Redesigning a nanobody against a LOB domain-containing protein

The target was a LOB domain-containing protein from Brassicaceae.

Target sequence: MEALGTDTKHGRCCVCMVKNKICTRKCEFAAYFPNEMQDDYEAATKLFGTQNIIRMMKLAAHEQKHLLASSILKEGAAWTDDNIGGGYGVIQKLRWEIELHEASLSKIRMKISEEKKQLVLLSNQYI

Starting nanobody, numbered sequentially along the chain: QVQLQESGGGLVQPGGSLRLSCAASGSGASRLRMGWYRQAPGKQREQVATISYYGITDYADSVKGRFTISRDNAKNTVYLQMNSLKPEDTAVYYCNAYRKSYFRPPTNSWGQGTQVTVSS

In silico complex, binder last:
Amino acid sequence: MEALGTDTKHGRCCVCMVKNKICTRKCEFAAYFPNEMQDDYEAATKLFGTQNIIRMMKLAAHEQKHLLASSILKEGAAWTDDNIGGGYGVIQKLRWEIELHEASLSKIRMKISEEKKQLVLLSNQYI
Amino acid sequence: QVQLQESGGGLVQPGGSLRLSCAASGSGASRLRMGWYRQAPGKQREQVATISYYGITDYADSVKGRFTISRDNAKNTVYLQMNSLKPEDTAVYYCNAYRKSYFRPPTNSWGQGTQVTVSS
Repeated sequence: MEALGTDTKHGRCCVCMVKNKICTRKCEFAAYFPNEMQDDYEAATKLFGTQNIIRMMKLAAHEQKHLLASSILKEGAAWTDDNIGGGYGVIQKLRWEIELHEASLSKIRMKISEEKKQLVLLSNQYI
Repeated sequence: QVQLQESGGGLVQPGGSLRLSCAASGSGASRLRMGWYRQAPGKQREQVATISYYGITDYADSVKGRFTISRDNAKNTVYLQMNSLKPEDTAVYYCNAYRKSYFRPPTNSWGQGTQVTVSS
């Protein structure tokens, strides 16, 4: 649809649009937050914060990044259209907060494991 | 259905200014990305400027620093202030209202177009 505005192949992805930065061919977010999903992404930034979205995406395993991005967009969309009220919206928000914390813990545990490995390597070097 | 009413086109001399307006109405007319595209004779329609519901703007390089897009969400109206107009800005300007979302009906609506002519 030519009427959708910027060329999705050359248009800025949602992350670069919000940050007002040039979106290069090497952008790590373009495949996950295409320009056409701008409304849902901007709603998600109000819910999660731009920096938290970026951190969640960087922490996620590569094979899970598409699922994570889709879920972030759906949460943004649901939040802006939440006429349900009550528990469904709250449950989804809490579920996402849990997933965010689990991703952060996973990165911290990987960092701890890497530092333990380095300490072992250093002690073996002095044997 | 989203209906778009454009106004503000006309004839101006180079260096002059115009302000375009586009009001959206009808069912589904809330929370839209809105903007302006233009088509000169013999050329393809090109984006001029867009503004999201939350106020994030995007401009074509050819108009940066000269054109300003803004919106009044209470009136569902978008404005394009066009300053320092050049003959190459001559075109029919079309208002666009767009939405793609998981839980809202998609929308891609166009205005009828308004002529802007910049001539010495």

All structures and binding outcomes here came from computed models of the complex, not from measurements.

Trial 1 made the replacements F103L and R104S in the binder's CDR3. F103 had rested against target K74, A77 and A78, and R104 had formed a salt bridge with target D81. The result was a predicted decline in binding. L103 no longer reached K74, and S104 offered D81 only a hydrogen bond. Binder R99 picked up a salt bridge to D81, but apparently did not compensate.

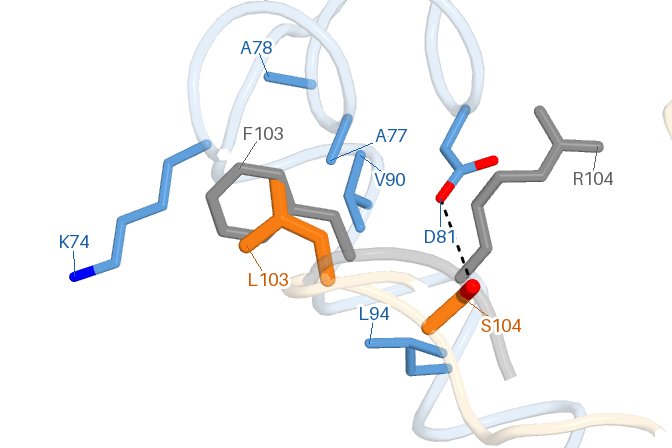
F103L and R104S near target K74, A77, A78 and D81, with old side chains gray, new ones orange and target residues blue. In every panel, a dashed line is a polar contact in that particular model; the text counts only contacts that most of the models share.

Trial 2 paired D58I in CDR2 with F103Q. D58 had formed a salt bridge with target R12 and touched M17, while F103 covered K74, A77 and A78. The variant's computed binding fell far below that of the parent sequence, the best design so far. No reliable pose emerged, though isoleucine's inability to hydrogen-bond with R12 may have contributed.

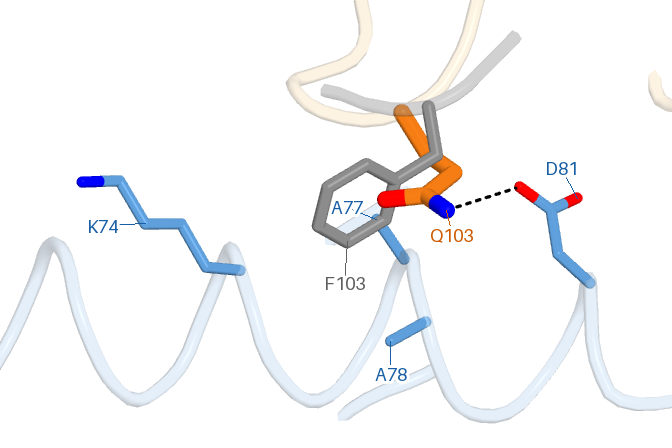
F103Q beside target K74, A77, A78 and D81.

Trial 3 combined R33K in CDR1 with S101E and R104Q. R33 had hydrogen-bonded to target N35 and Q38, S101 to D40, and R104 had paired with D81. Incorporating these was predicted to reduce affinity sharply, and the binder could not be placed with confidence. Adding an acid near D40 while removing a positive charge near D81 probably suited this acidic surface poorly.

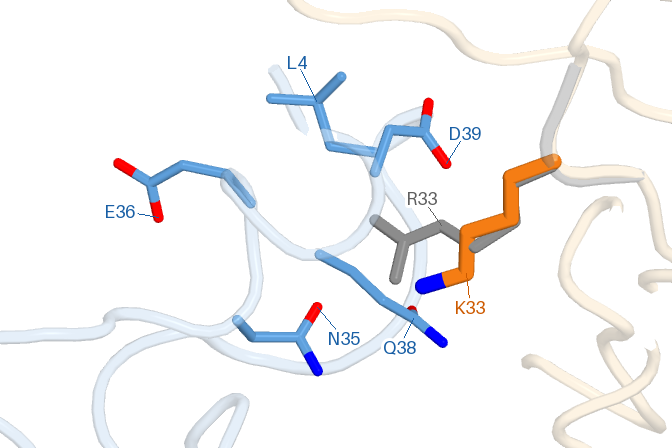
R33K overlaid on the parent pose near target N35, E36, Q38 and D39.

Trial 4 introduced K100H, Y102E and F103N. K100 had touched target E36 and M37. Y102 had lain against M37, L73 and K74, hydrogen-bonding to S70 and, through its backbone, to D40, while F103 covered the neighboring patch. In the model, the set seemed to hurt binding badly, leaving the pose uncertain. Losing both aromatic rings plausibly removed too much nonpolar contact.

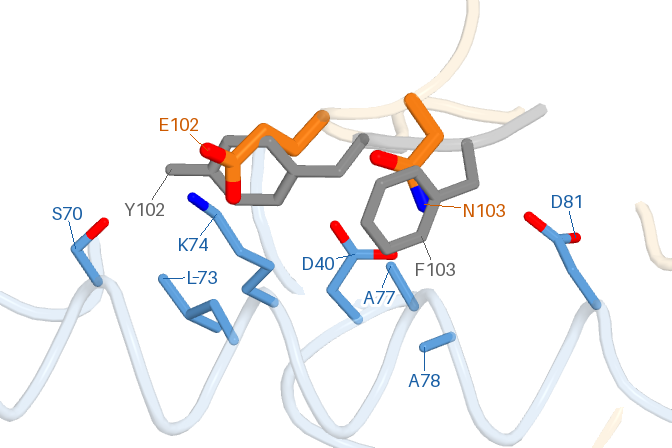
Y102E and F103N near target D40, S70, L73, K74, A77 and A78.

Trial 5 tested R33K, D58H and Y102W, whose original residues had engaged target N35 and Q38, R12, and the patch around L73, respectively. The variant looked like a much weaker predicted binder than the parent sequence. Without a dependable pose, the cause could not be assigned to any one replacement.

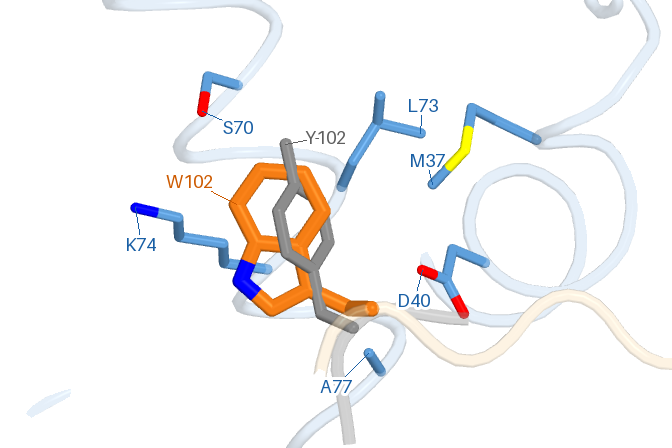
Y102W overlaid on the parent pose near target M37, D40, S70, L73 and K74.

Trial 6 made N96T, K100R and N108Y. N96 had no consistent target contact, K100 had touched target E36 and M37, and N108 had grazed M1 and L4. A steep decline in predicted binding followed, with no trustworthy pose. K100R preserved the charge and the other sites were peripheral, so the contacts did not explain the loss.

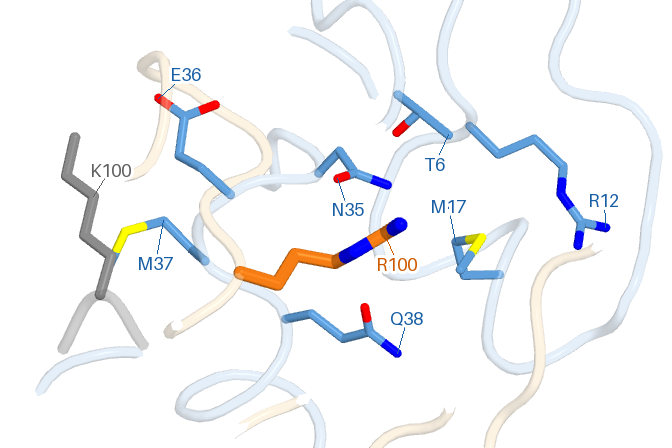
K100R overlaid on the parent pose near target N35, E36, M37 and Q38.

Trial 7 brought in D58W and Y102L, replacing the partner of target R12 and the ring that lay against M37, L73 and K74. Its computed binding ranked below the parent sequence. The pose moved, and W58 only brushed R12. L102 kept the backbone bond to D40 and contact with L73 and K74, but lost M37 and S70. Giving up polar interactions at both sites was a likely cost.

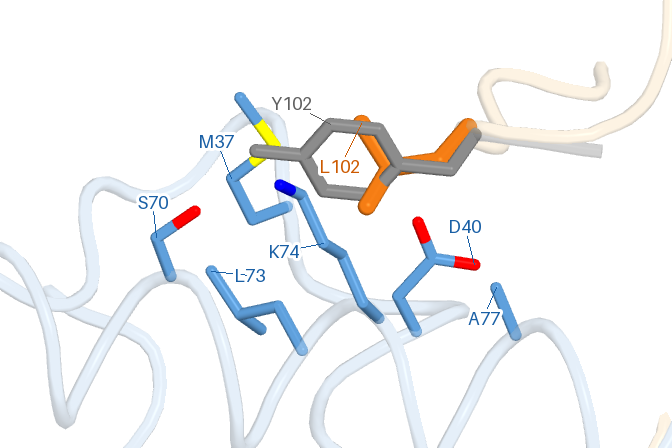
Y102L among target M37, D40, S70, L73, K74 and A77.

Trial 8 joined S101L and Y102H, where both original residues had hydrogen-bonded to target D40. Together they were expected to reduce affinity greatly, and no convincing pose was found. Leucine lacks serine's hydroxyl and may also have crowded D40, although histidine could have shared the blame.

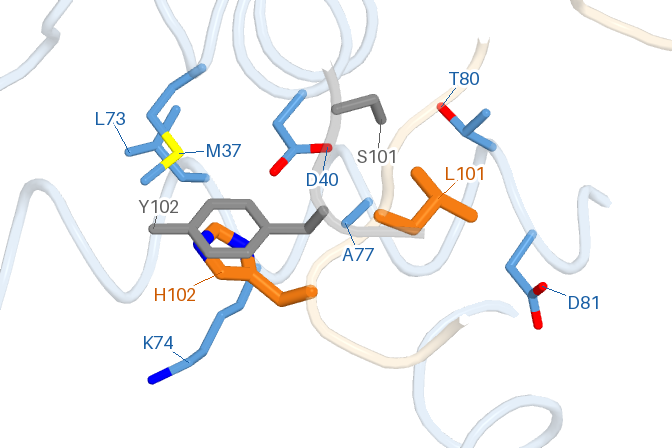
S101L and Y102H near target M37, D40, L73 and K74.

Trial 9 combined Y98K, Y102W and F103Y. Y98 had touched target L4 and E36, while the other rings had spanned M37 and the helix from S70 to A78. The combination seemed to hurt modelled binding. K98 made no lasting contact, W102 engaged only K74, and Y103 moved toward D81, V90 and L94. The shifted binder lost its bonds to target R12, N35 and Q38 and brought its own R104 near the like-charged target K93, which probably outweighed the new contacts.

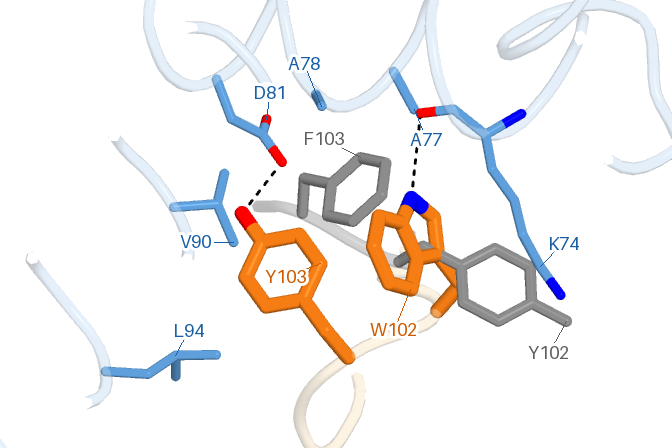
Y102W and F103Y near target K74, D81, V90 and L94, with the old binder overlaid on the new pose.

Trial 10 made Y54N, S101N and F103G. Y54, in CDR2, had leaned on target E42, A43 and K46, S101 had bonded to D40, and F103 had covered K74, A77 and A78. The variant looked far poorer than the parent sequence in predicted binding, and its placement was unresolved. Removing large side chains from separate patches probably left too little contact surface.

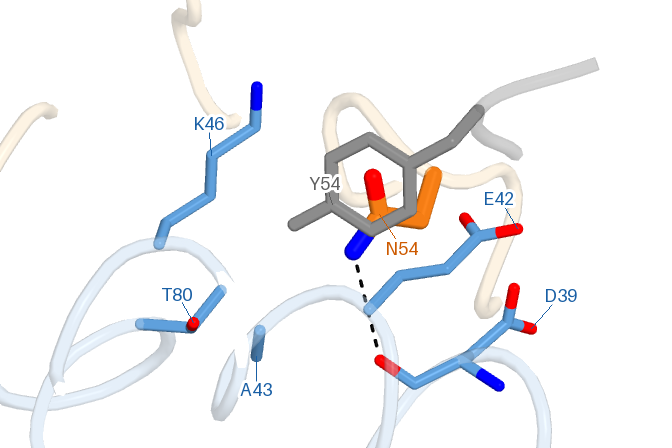
Y54N near target D39, E42, A43 and K46.

Trial 11 paired L32A with Y54R. L32, in CDR1, had made no regular target contact, whereas Y54 had lain across target E42, A43 and K46. Predicted binding improved, and this variant became the parent sequence. R54 formed salt bridges with D39 and E42. The pose shifted, pairing binder R99 with D39 while Y102 lost M37, S70 and L73. Charge complementarity was a plausible reason for the gain, but L32A may have contributed indirectly.

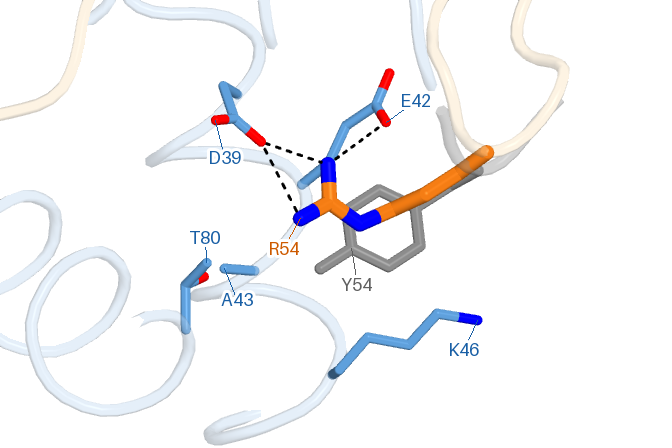
Y54R near target D39, E42, A43 and K46.

Trial 12 applied R54Y, I56T and F103R. R54 had paired with target D39 and E42, I56 had touched E42, and F103 still covered K74, A77 and A78. Computed binding landed far below the new parent sequence. Y54 regained its earlier contacts and T56 hydrogen-bonded to E42, but R103 sat near the positive target K74. In this altered pose, binder R33 lost its bonds to N35 and Q38. That loss and the charge repulsion were likely causes.

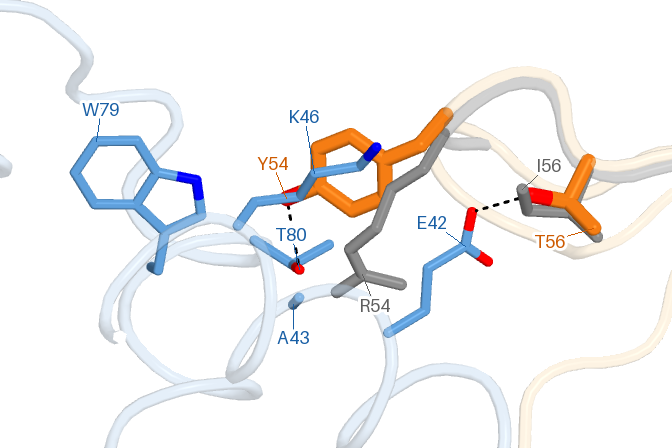
R54Y and I56T near target E42, A43, K46 and T80, with the old binder overlaid on the new pose.

Trial 13 tested D58M and Y98E. D58 had held target R12 by both side chain and backbone, and Y98 had touched E36 and bonded to its backbone. The pair was predicted to reduce affinity severely and gave no credible pose. Methionine could not replace the polar bonds to R12, and glutamate may have repelled E36.

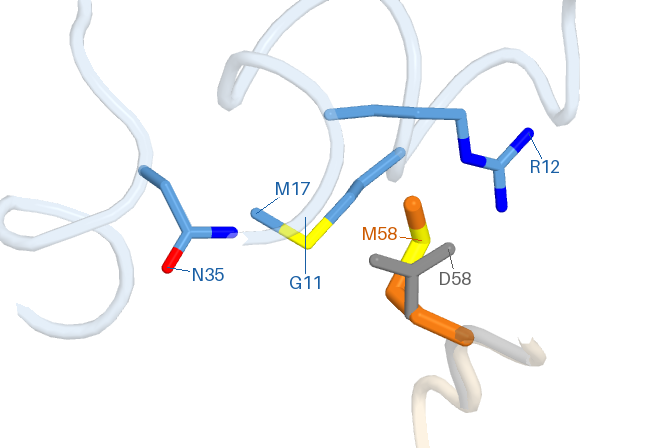
D58M overlaid on the parent pose near target G11, R12, M17 and N35.

Trial 14 introduced R54F, F103D and N108T. R54 had paired with target D39 and E42, F103 had covered K74, A77 and A78, and N108 had no persistent contact. The set seemed very harmful to modelled binding, and the pose remained undetermined. Losing a positive charge and adding a negative one probably worked against the target's acidic face.

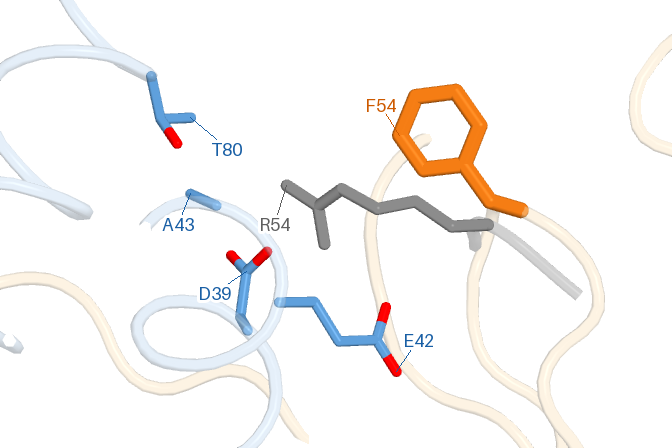
R54F overlaid on the parent pose near target D39, E42, A43 and T80.

Trial 15 combined R54Y, I56T and P106E. R54 and I56 had both contacted target E42, R54 also reaching D39, while P106 had no stable contact. The variant looked like a better predicted binder and became the parent sequence. Y54 lay across E42, A43 and K46, T56 hydrogen-bonded to E42, and E106 merely skimmed A3. Binder R31 also regained target T80. Trial 12 had shared the CDR2 replacements, so the different outcome came from keeping F103, adding P106E, or both.

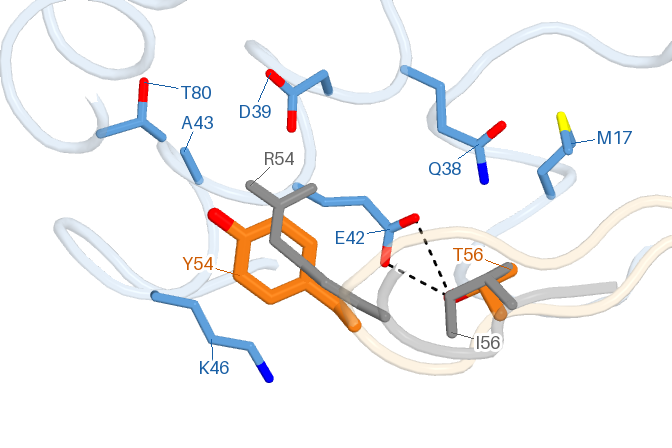
R54Y and I56T near target D39, E42, A43 and K46.

Trial 16 made R99H, Y102E and R104H. R99 had engaged target D39 and T80, Y102 had contacted D40 and K74, and R104 had paired with D81. Predicted binding dropped steeply, with no well-defined pose. Histidine is mostly neutral, so the salt bridges were probably lost just as glutamate brought negative charge near D40.

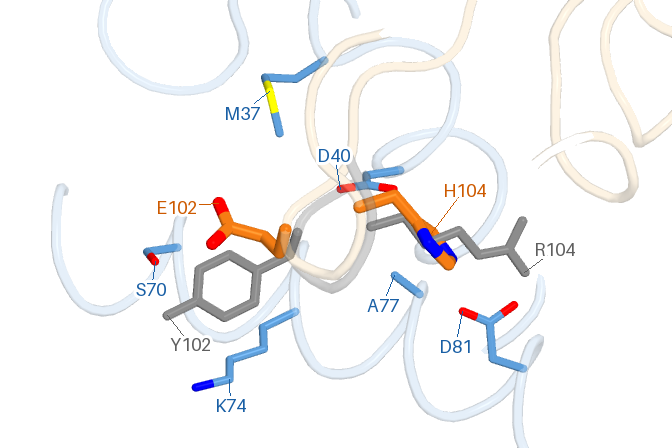
Y102E and R104H near target D40, K74, A77 and D81.

Trial 17 brought together S30D, D58N and F103R. S30, in CDR1, had no sustained contact, D58 had engaged target R12 and M17, and F103 had covered K74, A77 and A78. Computed binding rose above the parent sequence, and all three were kept. D30 stayed clear of the target, and N58 hydrogen-bonded to R12. R103 lay along A77 and A78 and formed a salt bridge with D81. Binder R31 took over from R99 at target D39, and Y102 regained M37. Arginine reaching D81, rather than sitting near K74 as in trial 12, probably helped, though its effect was not isolated.

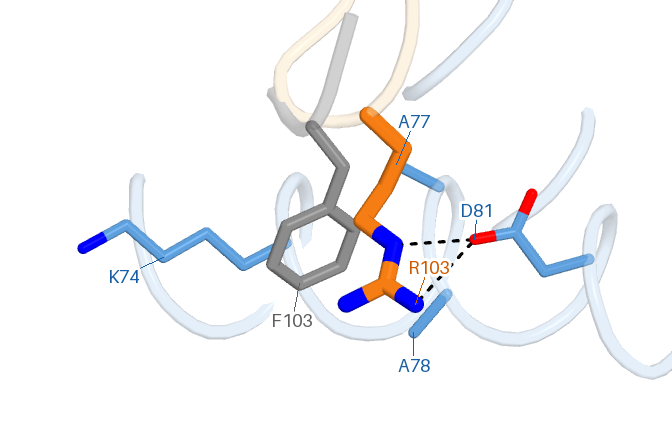
F103R beside target K74, A77, A78 and D81.

The best design overall came from trial 17 and carried S30D, L32A, I56T, D58N, F103R and P106E, with Y54 restored. Its predicted binding was far better than the starting nanobody's, and its modelled interface was moderately confident.

Final sequence: QVQLQESGGGLVQPGGSLRLSCAASGSGADRARMGWYRQAPGKQREQVATISYYGTTNYADSVKGRFTISRDNAKNTVYLQMNSLKPEDTAVYYCNAYRKSYRRPETNSWGQGTQVTVSS

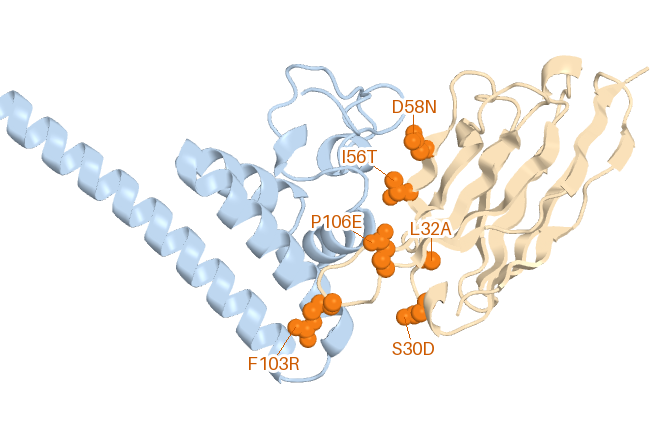
The final complex, with the target pale blue, the binder pale orange and side chains differing from the start as orange spheres.

The predictions favored a binder that met this target's acidic residues with positive charges and hydrogen-bond donors. Binder R31 paired with target D39, and R103 and R104 with D81, while the small hydroxyl side chains of S52 and T56 bonded to E42, and S101 to D40. Binder R33 held target N35 and Q38, and position 58 suited aspartate or asparagine facing R12.

Nonpolar contact came from binder Y54 on target E42, A43 and K46, Y98 and K100 around E36, and Y102 on M37, L73 and K74. Arginine was also workable at 54. Position 103 favored phenylalanine over A77 and A78, or arginine when it could reach D81.

The predictions disfavored hydrophobic residues at 58, larger residues at 101, replacing Y102, new acids at 98 or 101 to 103, and positive charge close to target K74 or K93. Because every trial combined replacements, these preferences were inferences from groups of changes.